Student: What is the target, and where does the binder sit on it?

Tutor: It is a DUF493 domain-containing protein from Spirochaetaceae, possibly just one domain of it. The binder, a nanobody, covers a site made of strands, neighboring loops and a helical stretch.

Student: Here are the sequences, numbered sequentially along each chain rather than by an antibody scheme.

Target: MKQELQFPLIYDLRVIYGGVATEGISKITRLLKDLSIECCNEVIKPGGKPNLSRLAFSITLISKEQMDSLYSNLNSVPGIKWAT

Starting nanobody: QVQLVESGGGLVQAGGSLRLSCAASRSDYRMYRVGWYRQAPGKQRELVADIKVFAIINYADSVKGRFTIARDNAKNTAYLQMNSLKPEDTAVYYCNAIVENGDLLELWGQGTQVTVSS

Backbone model:
């Protein structure tokens, strides 16, 4: 049986941002828009601090190319401390 | 409270190897992001290697191919394997990590000296 990613894929993007939550949300939602990635929900998760936010984004990935672009672009965003 | 503890530094001849370790001082803290930085006398602190986005590893150009960052989840410990050491690698090496036990903390270690003799 062949295993393939099936698109559209609903993905829970989780981010630790080194700053205030609203700044992180704005920065990441702008990136998602620039990559044409639909985001239907943004959540500020508990356990953060004013300078260290926990964020989650419910996104829809429509292709492997879009997924790879997301990973590559997130790695270059200043302020992102960790993402998966 | 919780601290990052670096170990494995020391004096080594050029061409030699060292392995640095970084662990949280309390076992009930989970490490997320891990990074290694270094600072030579009279120079600015620089990133050496980190693991952050989807386990993508970033290395400084000056250490690519010689240094390897790794993590042992069973021991909750991060490592920096340093091979083919050069006198230019002489610096204090610092571990930086995001740790968590309920709340997130960003921590820096106190540093470990690495000295590479020619």
């Amino acid at each position: 049986m062949k295993q393939e990613l099936q698109f559209p894929l609903i993905y829970d993007l989780r981010v630790i941002y080194g700053g205030v939550a609203t700044e992180g949300i704005s920065k990441i939602t702008r990136l998602l828009k620039d990559l044409s990635i639909e985001c239907c929900n943004e959540v500020i998760k508990p356990g953060g601090k004013p300078n260290l936010s926990r964020l989650a984004f419910s996104i829809t990935l429509i292709s492997k190319e879009q997924m790879d672009s997301l990973y590559s672009n997130l790695n270059s965003v200043p302020g992102i401390k960790w993402a998966t | 409270q919780v601290q990052l503890v670096e170990s494995g530094g020391g004096l080594v001849q050029a061409g030699g190897s060292l392995r640095l370790s970084c662990a949280a001082s309390r076992s009930d803290y989970r490490m997320y992001r891990v990074g290694w930085y270094r600072q030579a006398p009279g120079k600015q602190r620089e990133l050496v290697a980190d693991i952050k986005v989807f386990a993508i590893i970033n290395y400084a150009d000056s250490v690519k191919g010689r240094f390897t960052i790794a993590r042992d989840n069973a021991k909750n410990t991060a490592y920096l394997q340093m091979n083919s050491l050069k006198p230019e690698d002489t610096a204090v090496y610092y571990c930086n990590a995001i740790v968590e036990n309920g709340d997130l903390l960003e921590l820096w270690g106190q540093g470990t000296q690495v000295t590479v003799s020619s």

How should I read the outcomes?

Tutor: Each candidate is made from the running best and compared with it. The structures and the changes in binding are all predictions, not measurements.

Student: What does the mutation L105G in CDR3 do?

Tutor: It is predicted to be harmless, without helping. Binder Leu105 only grazes target Lys49 and Leu52, and glycine still brushes the latter, so there seems little to lose. The starting design remains the running best.

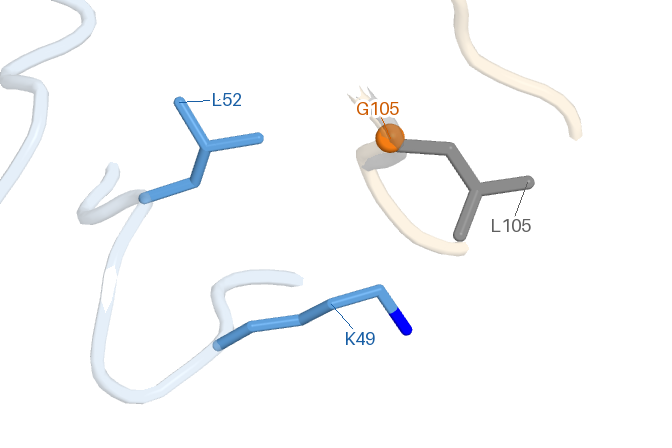
L105G beside target Lys49 and Leu52, with the old side chain gray, the new one orange and target residues blue. The close-ups each come from a single predicted structure, whose polar contacts are dashed; the text counts only contacts that most of the models share.

Student: And V53L in CDR2?

Tutor: That is predicted to destabilize the complex severely. Binder Val53 rests against target Leu74, Asn75 and Ala83, whereas the leucine candidate cannot be placed reliably. The longer side chain may crowd this spot.

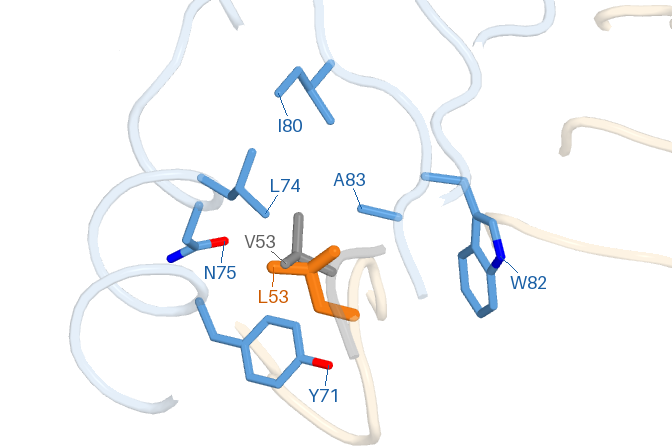
V53L near target Leu74, Asn75 and Ala83.

Student: What about F54A, next door?

Tutor: Affinity is expected to stay about level, so it is not kept. Binder Phe54 lies against target Tyr11, Leu13, Tyr71, Leu74 and Thr84. Alanine retains only the Tyr71 contact and the backbone hydrogen bond to target Ala83. Meanwhile binder Lys52 reaches target Asn75 and binder Val53 reaches target Tyr71, which may compensate.

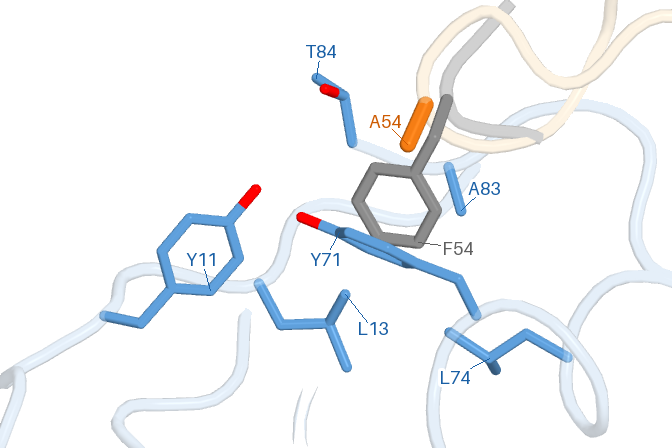
F54A among target Tyr11, Leu13, Tyr71, Leu74, Ala83 and Thr84.

Student: Suppose N58Q, I98V and L104I come together.

Tutor: The candidate comes out far behind in the prediction. Beforehand, binder Asn58 hydrogen-bonds to target Asn75, while binder Ile98 and Leu104 share the hydrophobic patch at target Ile16 and Leu52. No trustworthy arrangement emerges afterward, and none of these conservative mutations can be blamed individually.

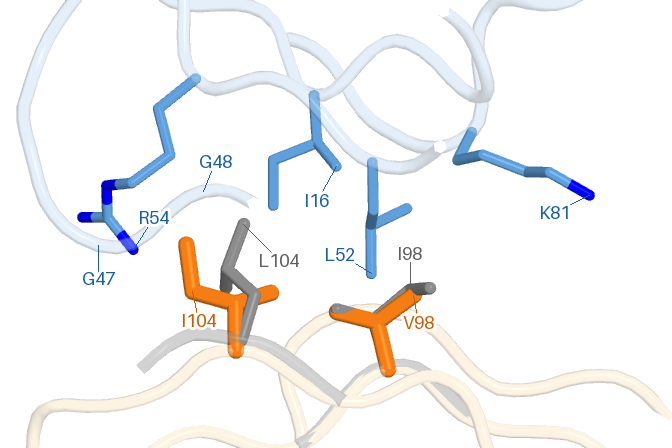
L104I and I98V, overlaid on the earlier design's pose, near target Ile16, Leu52, Arg54 and Lys81.

Student: How do Y32W, I56F and I98V fare?

Tutor: They are predicted to impair binding greatly. Binder Tyr32 contacts target Ile16 and Trp82, binder Ile56 meets target Tyr71 and Asn75, and binder Ile98 sits on the hydrophobic patch. Bulkier rings might not fit, but the new contacts are too uncertain to tell.

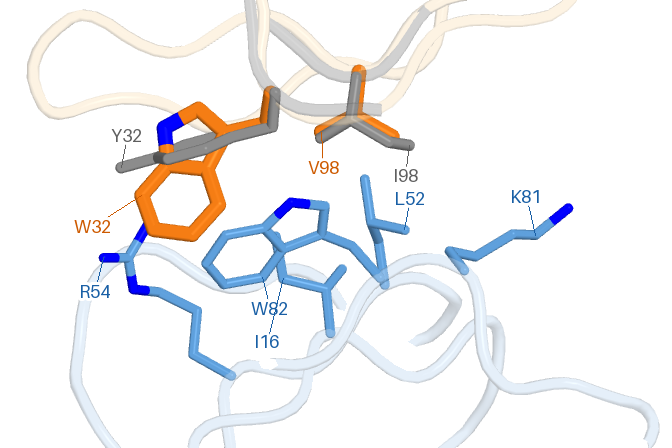
Y32W and I98V, overlaid on the earlier design's pose, near target Ile16, Leu52 and Trp82.

Student: And R33D with L104V?

Tutor: Affinity is expected to fall sharply, with no dependable model of the complex. Binder Arg33 lies along target Lys81, and binder Leu104 against target Ile16, Leu52 and Arg54. Aspartate might seem a natural partner for lysine, but the shorter valine may fail to cover the patch. Their effects cannot be separated here.

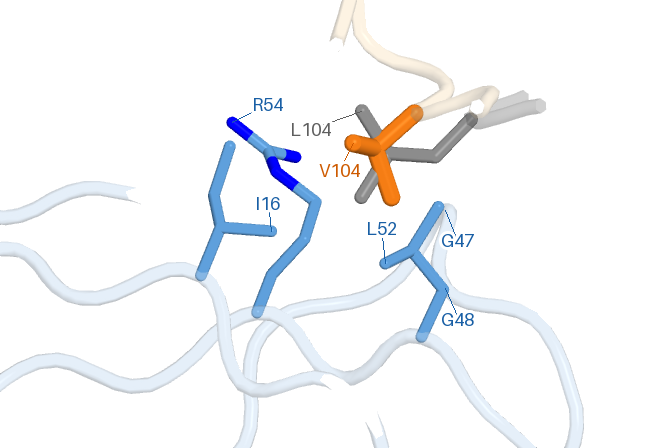
L104V beside target Ile16, Gly47, Leu52 and Arg54.

Student: What happens with Y32D, F54D and D103M?

Tutor: The combination is predicted to be harmful, and its placement is uncertain. Binder Asp103 only skims target Gly47, but binder Tyr32 and Phe54 face largely nonpolar surfaces. Carboxylates there would probably shed water with little in return.

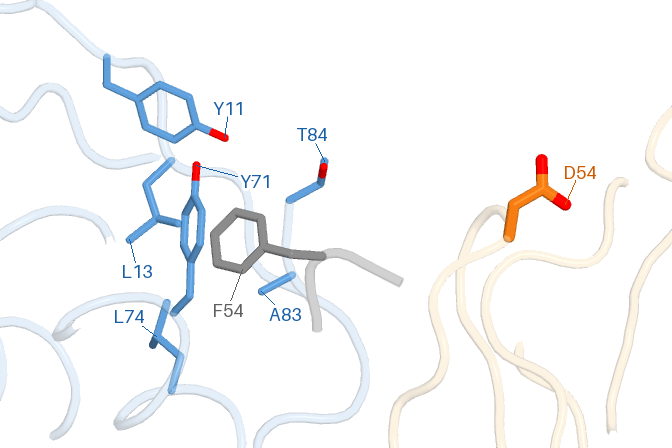
F54D, overlaid on the earlier design's pose, near target Tyr11, Leu13, Tyr71 and Leu74.

Student: What of I56L alone?

Tutor: It comes out about even in the prediction. Leucine meets target Tyr71 and Asn75 as isoleucine does, suggesting either shape serves. Added contacts from binder Lys52 and Val53 to the same helix bring no clear benefit.

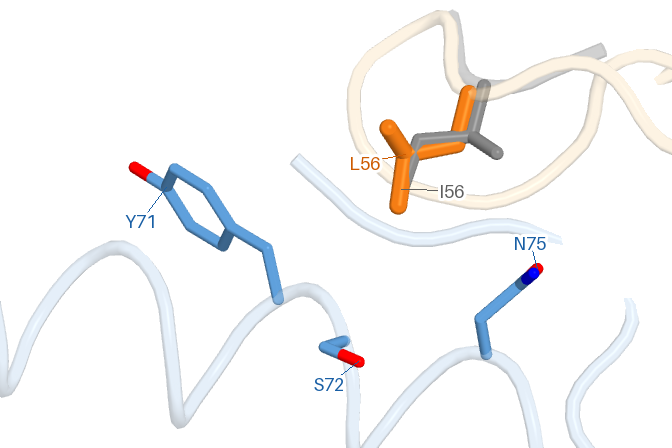
I56L beside target Tyr71, Ser72 and Asn75.

Student: And L104Y?

Tutor: It is predicted to be very harmful, so the starting design still stands. Besides its side-chain packing, binder Leu104 makes a backbone hydrogen bond to target Gly47. With tyrosine, the nanobody finds no convincing placement. This single mutation suggests that the patch accommodates leucine much better than a large ring with a polar tip.

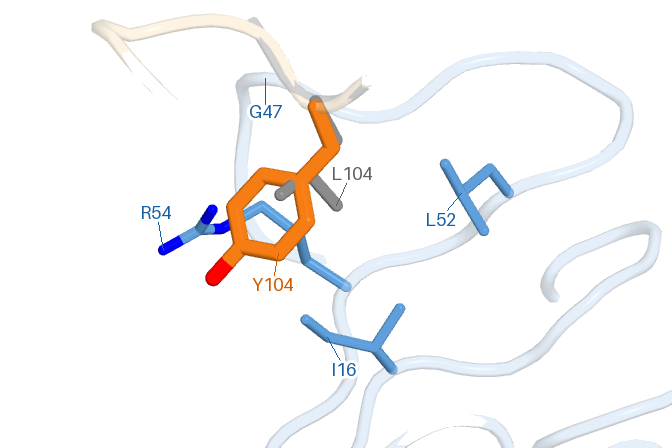
L104Y, overlaid on the earlier design's pose, near target Ile16, Gly47, Leu52 and Arg54.

Student: How about R33Y with I98V?

Tutor: The pair is predicted to improve binding, and this candidate becomes the running best. Binder Tyr33 keeps the contact with target Lys81, binder Val98 still meets target Ile16, Leu52 and Lys81, and binder Lys52 gains target Asn75. Removing a positive charge beside Lys81 plausibly helps, though neither mutation is isolated. Evidently I98V, present in earlier losing candidates, can be tolerated.

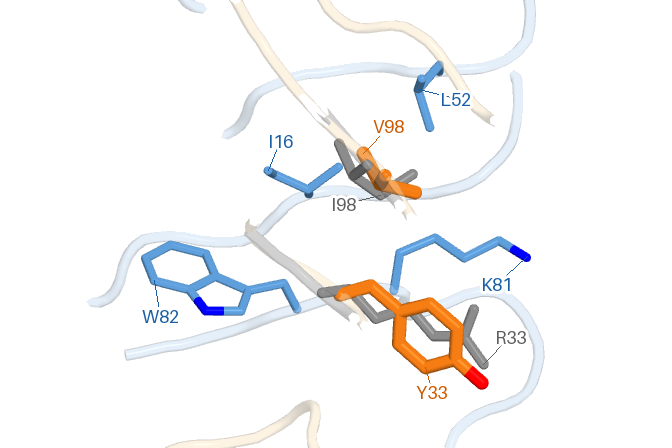
I98V and R33Y beside target Ile16, Leu52, Lys81 and Trp82.

Student: What does E100D in CDR3 do on that background?

Tutor: It is expected to enhance affinity and is carried forward. Both acids form a salt bridge with target Arg54, and the shorter aspartate may give up less flexibility to do so. Yet binder Lys52 loses its backbone hydrogen bond to target Ala83, so contacts alone do not explain the gain.

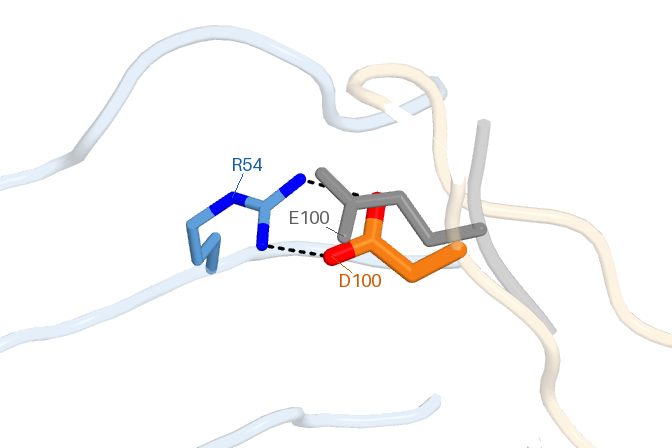
E100D beside target Arg54.

Student: And Y32R in CDR1?

Tutor: This is predicted to stabilize the complex, and it joins the running best. Arginine lies against target Ile16 and Trp82 as tyrosine does, despite approaching the like charge of target Arg54. The backbones of binder Gly102 and Leu104 gain hydrogen bonds to target Arg54 and Lys49, respectively. Attraction between the cation and the tryptophan ring might also contribute.

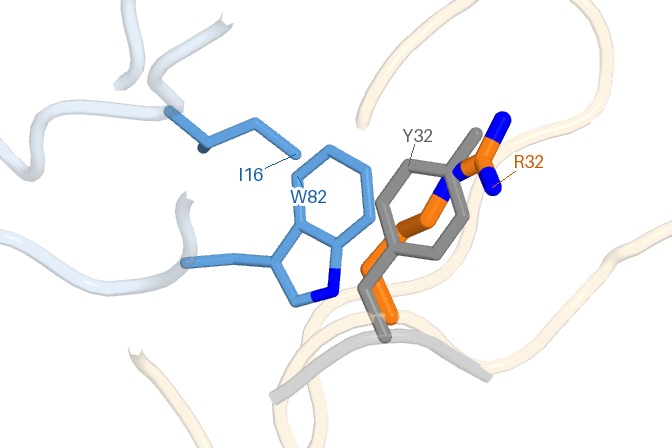
Y32R beside target Ile16 and Trp82.

Student: What follows from V53I, F54V and I56A?

Tutor: They are expected to reduce affinity and are dropped. Binder Ile53 adds target Tyr71 and binder Ala56 keeps target Asn75, but binder Val54 loses the ring's packing and the backbone bond to target Ala83. Farther away, binder Val98 leaves target Ile16, and binder Glu106 loses its salt bridge to target Lys81. The losses seem to go largely uncompensated.

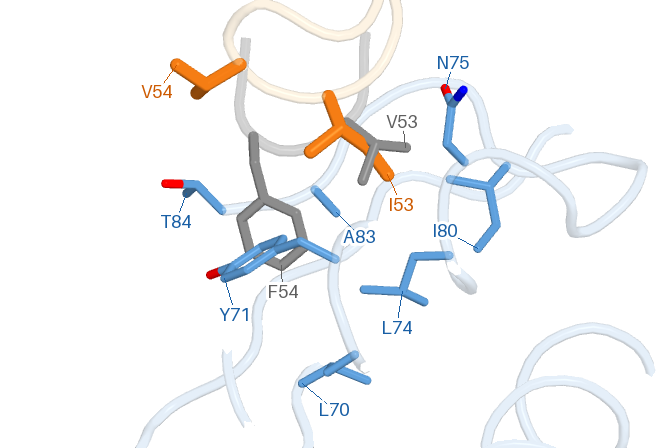
F54V and V53I near target Tyr71, Leu74, Asn75, Ala83 and Thr84.

Student: What about V98E with L104A?

Tutor: That pair is predicted to destabilize the complex greatly and yields no reliable structure. In the running best, binder Val98 and Leu104 both cover target Ile16 and Leu52, so adding a charge while trimming the leucine probably spoils that hydrophobic contact. Their separate effects are unknown, and neither mutation is kept.

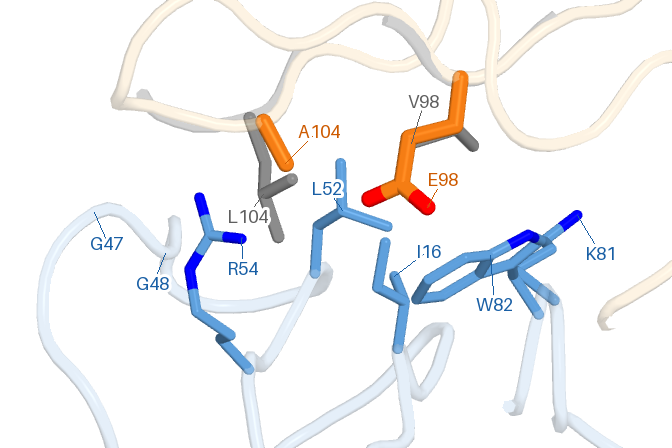
L104A and V98E, overlaid on the earlier design's pose, near target Ile16, Leu52, Arg54 and Lys81.

Student: And V53G, F54A and A55R?

Tutor: That candidate comes out ahead in the prediction and is the new running best. Binder positions 53 and 54 give up nearly all contact, while position 55, previously uninvolved, lays its arginine against target Tyr71. Binder Lys52 now hydrogen-bonds to the backbone of target Ile80 and leans on target Lys81, which binder Val98 and Glu106 release. Smaller residues may let CDR2 settle differently, but the credit belongs to the set.

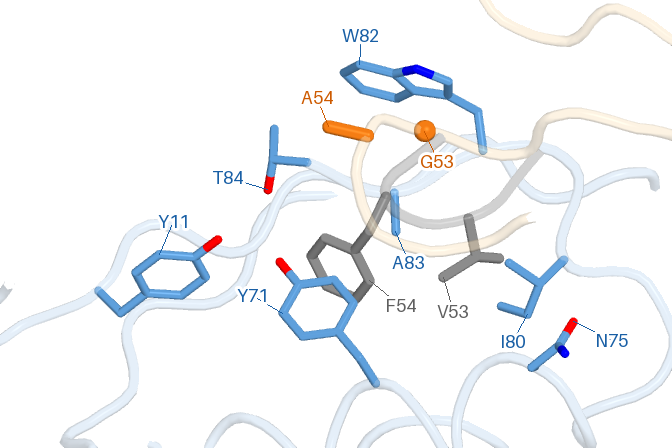
F54A and V53G near target Tyr71, Trp82 and Ala83.

Student: What if R32Y restores the original tyrosine?

Tutor: It is predicted to impair binding, so arginine stays. Tyrosine still meets target Ile16 and Trp82, binder Arg71 gains target Trp82, and binder Val98 and Glu106 regain target Lys81. However, the hydrogen bonds from binder Lys52 to target Ile80 and binder Gly102 to target Arg54 disappear. Arginine's advantage may lie partly in supporting bonds elsewhere.

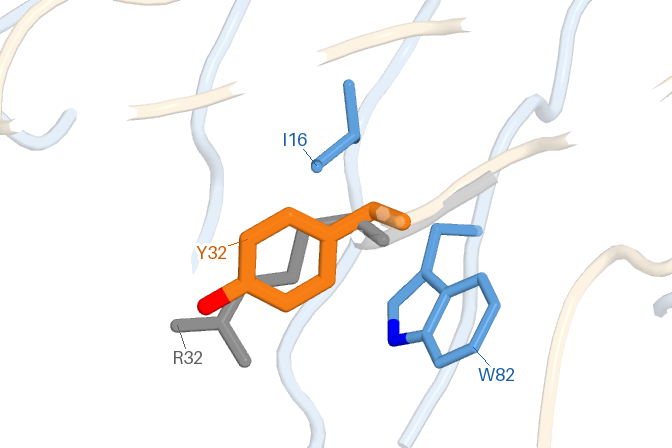
R32Y beside target Ile16 and Trp82.

Student: How does L105N do?

Tutor: Predicted binding is essentially unchanged, and leucine stays. Asparagine turns a glancing contact into a hydrogen bond with target Lys49, but such a bond may merely replace one with water.

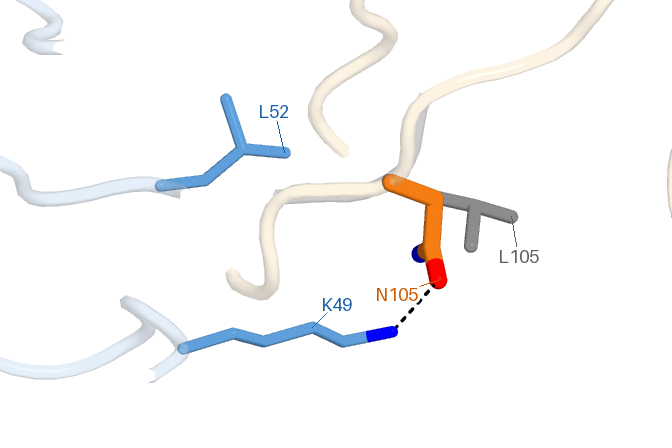
L105N beside target Lys49 and Leu52.

Student: And R32Y together with L105E?

Tutor: They come out behind in the prediction. Binder Glu105 only brushes target Lys49 and Leu52, forming no salt bridge. Binder Tyr32 keeps target Ile16 and Trp82, and packing on target Lys81 and Trp82 increases, but binder Lys52 again loses its bond to target Ile80. Given its effect alone, R32Y is the likelier cause.

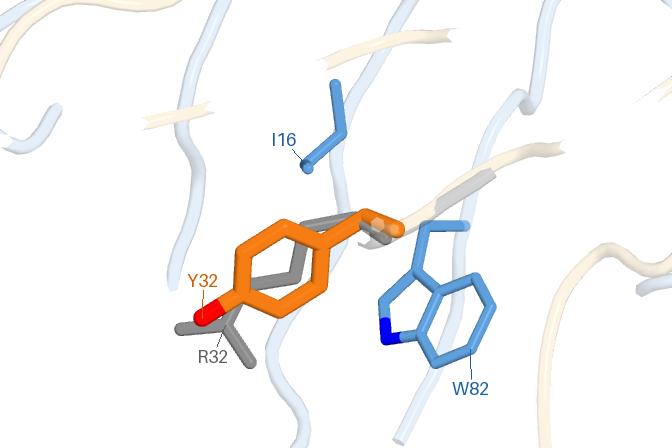
R32Y with target Ile16 and Trp82.

Student: What about L105A?

Tutor: It is predicted to be harmless, leaving the running best unchanged. Alanine loses the faint contact with target Lys49 and still skims target Leu52, consistent with a peripheral position.

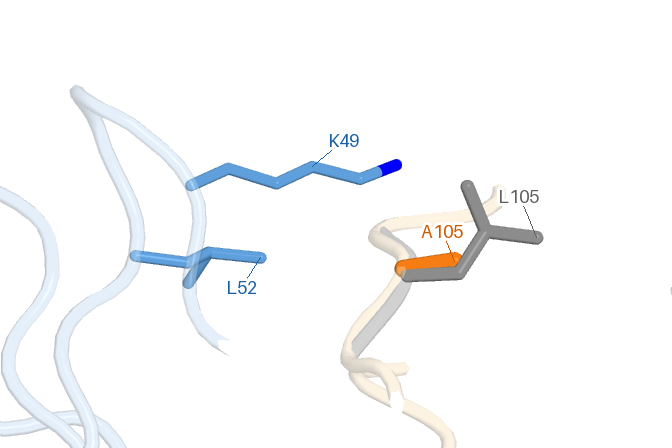
L105A beside target Lys49 and Leu52.

Student: Which design is best overall?

Tutor: The one carrying Y32R, R33Y, V53G, F54A, A55R, I98V and E100D. It comes out far ahead of the start in the prediction, with a confidently modelled interface.

Its sequence is: QVQLVESGGGLVQAGGSLRLSCAASRSDYRMRYVGWYRQAPGKQRELVADIKGARIINYADSVKGRFTIARDNAKNTAYLQMNSLKPEDTAVYYCNAVVDNGDLLELWGQGTQVTVSS

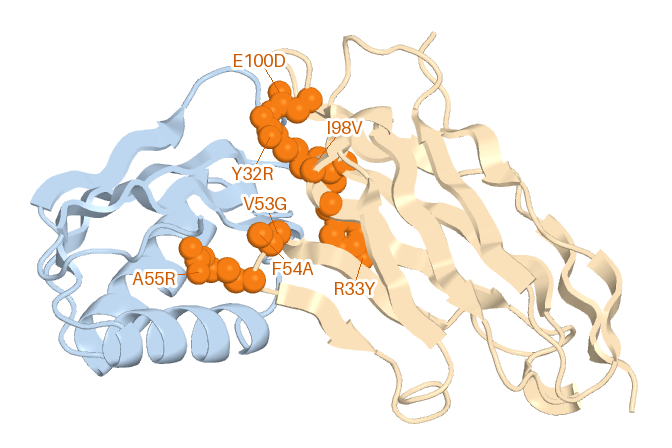
The whole final complex, with the target pale blue, the binder pale orange and side chains that differ from the start as orange spheres.

Student: What does this target want from a binder?

Tutor: The predictions favor aliphatic cover for target Ile16 and Leu52, from binder Val98 and Leu104, with CDR3 backbone bonds to target Gly47, Lys49 and Arg54. They favor binder Asp100 opposite target Arg54, binder Arg32 against target Ile16 and Trp82, and, alongside binder Val98, neutral binder Tyr33 by target Lys81.

In CDR2, they favor small residues at 53 and 54 combined with binder Arg55 on target Tyr71. Binder Lys52 bonds to the backbone of target Ile80 and Ala83, while binder Ile56 and Asn58 meet the helix at target Asn75. Binder position 105 is permissive. The predictions argue against leucine at 53, tyrosine at 104, and combinations that shorten binder Leu104 or put acids against the nonpolar surfaces.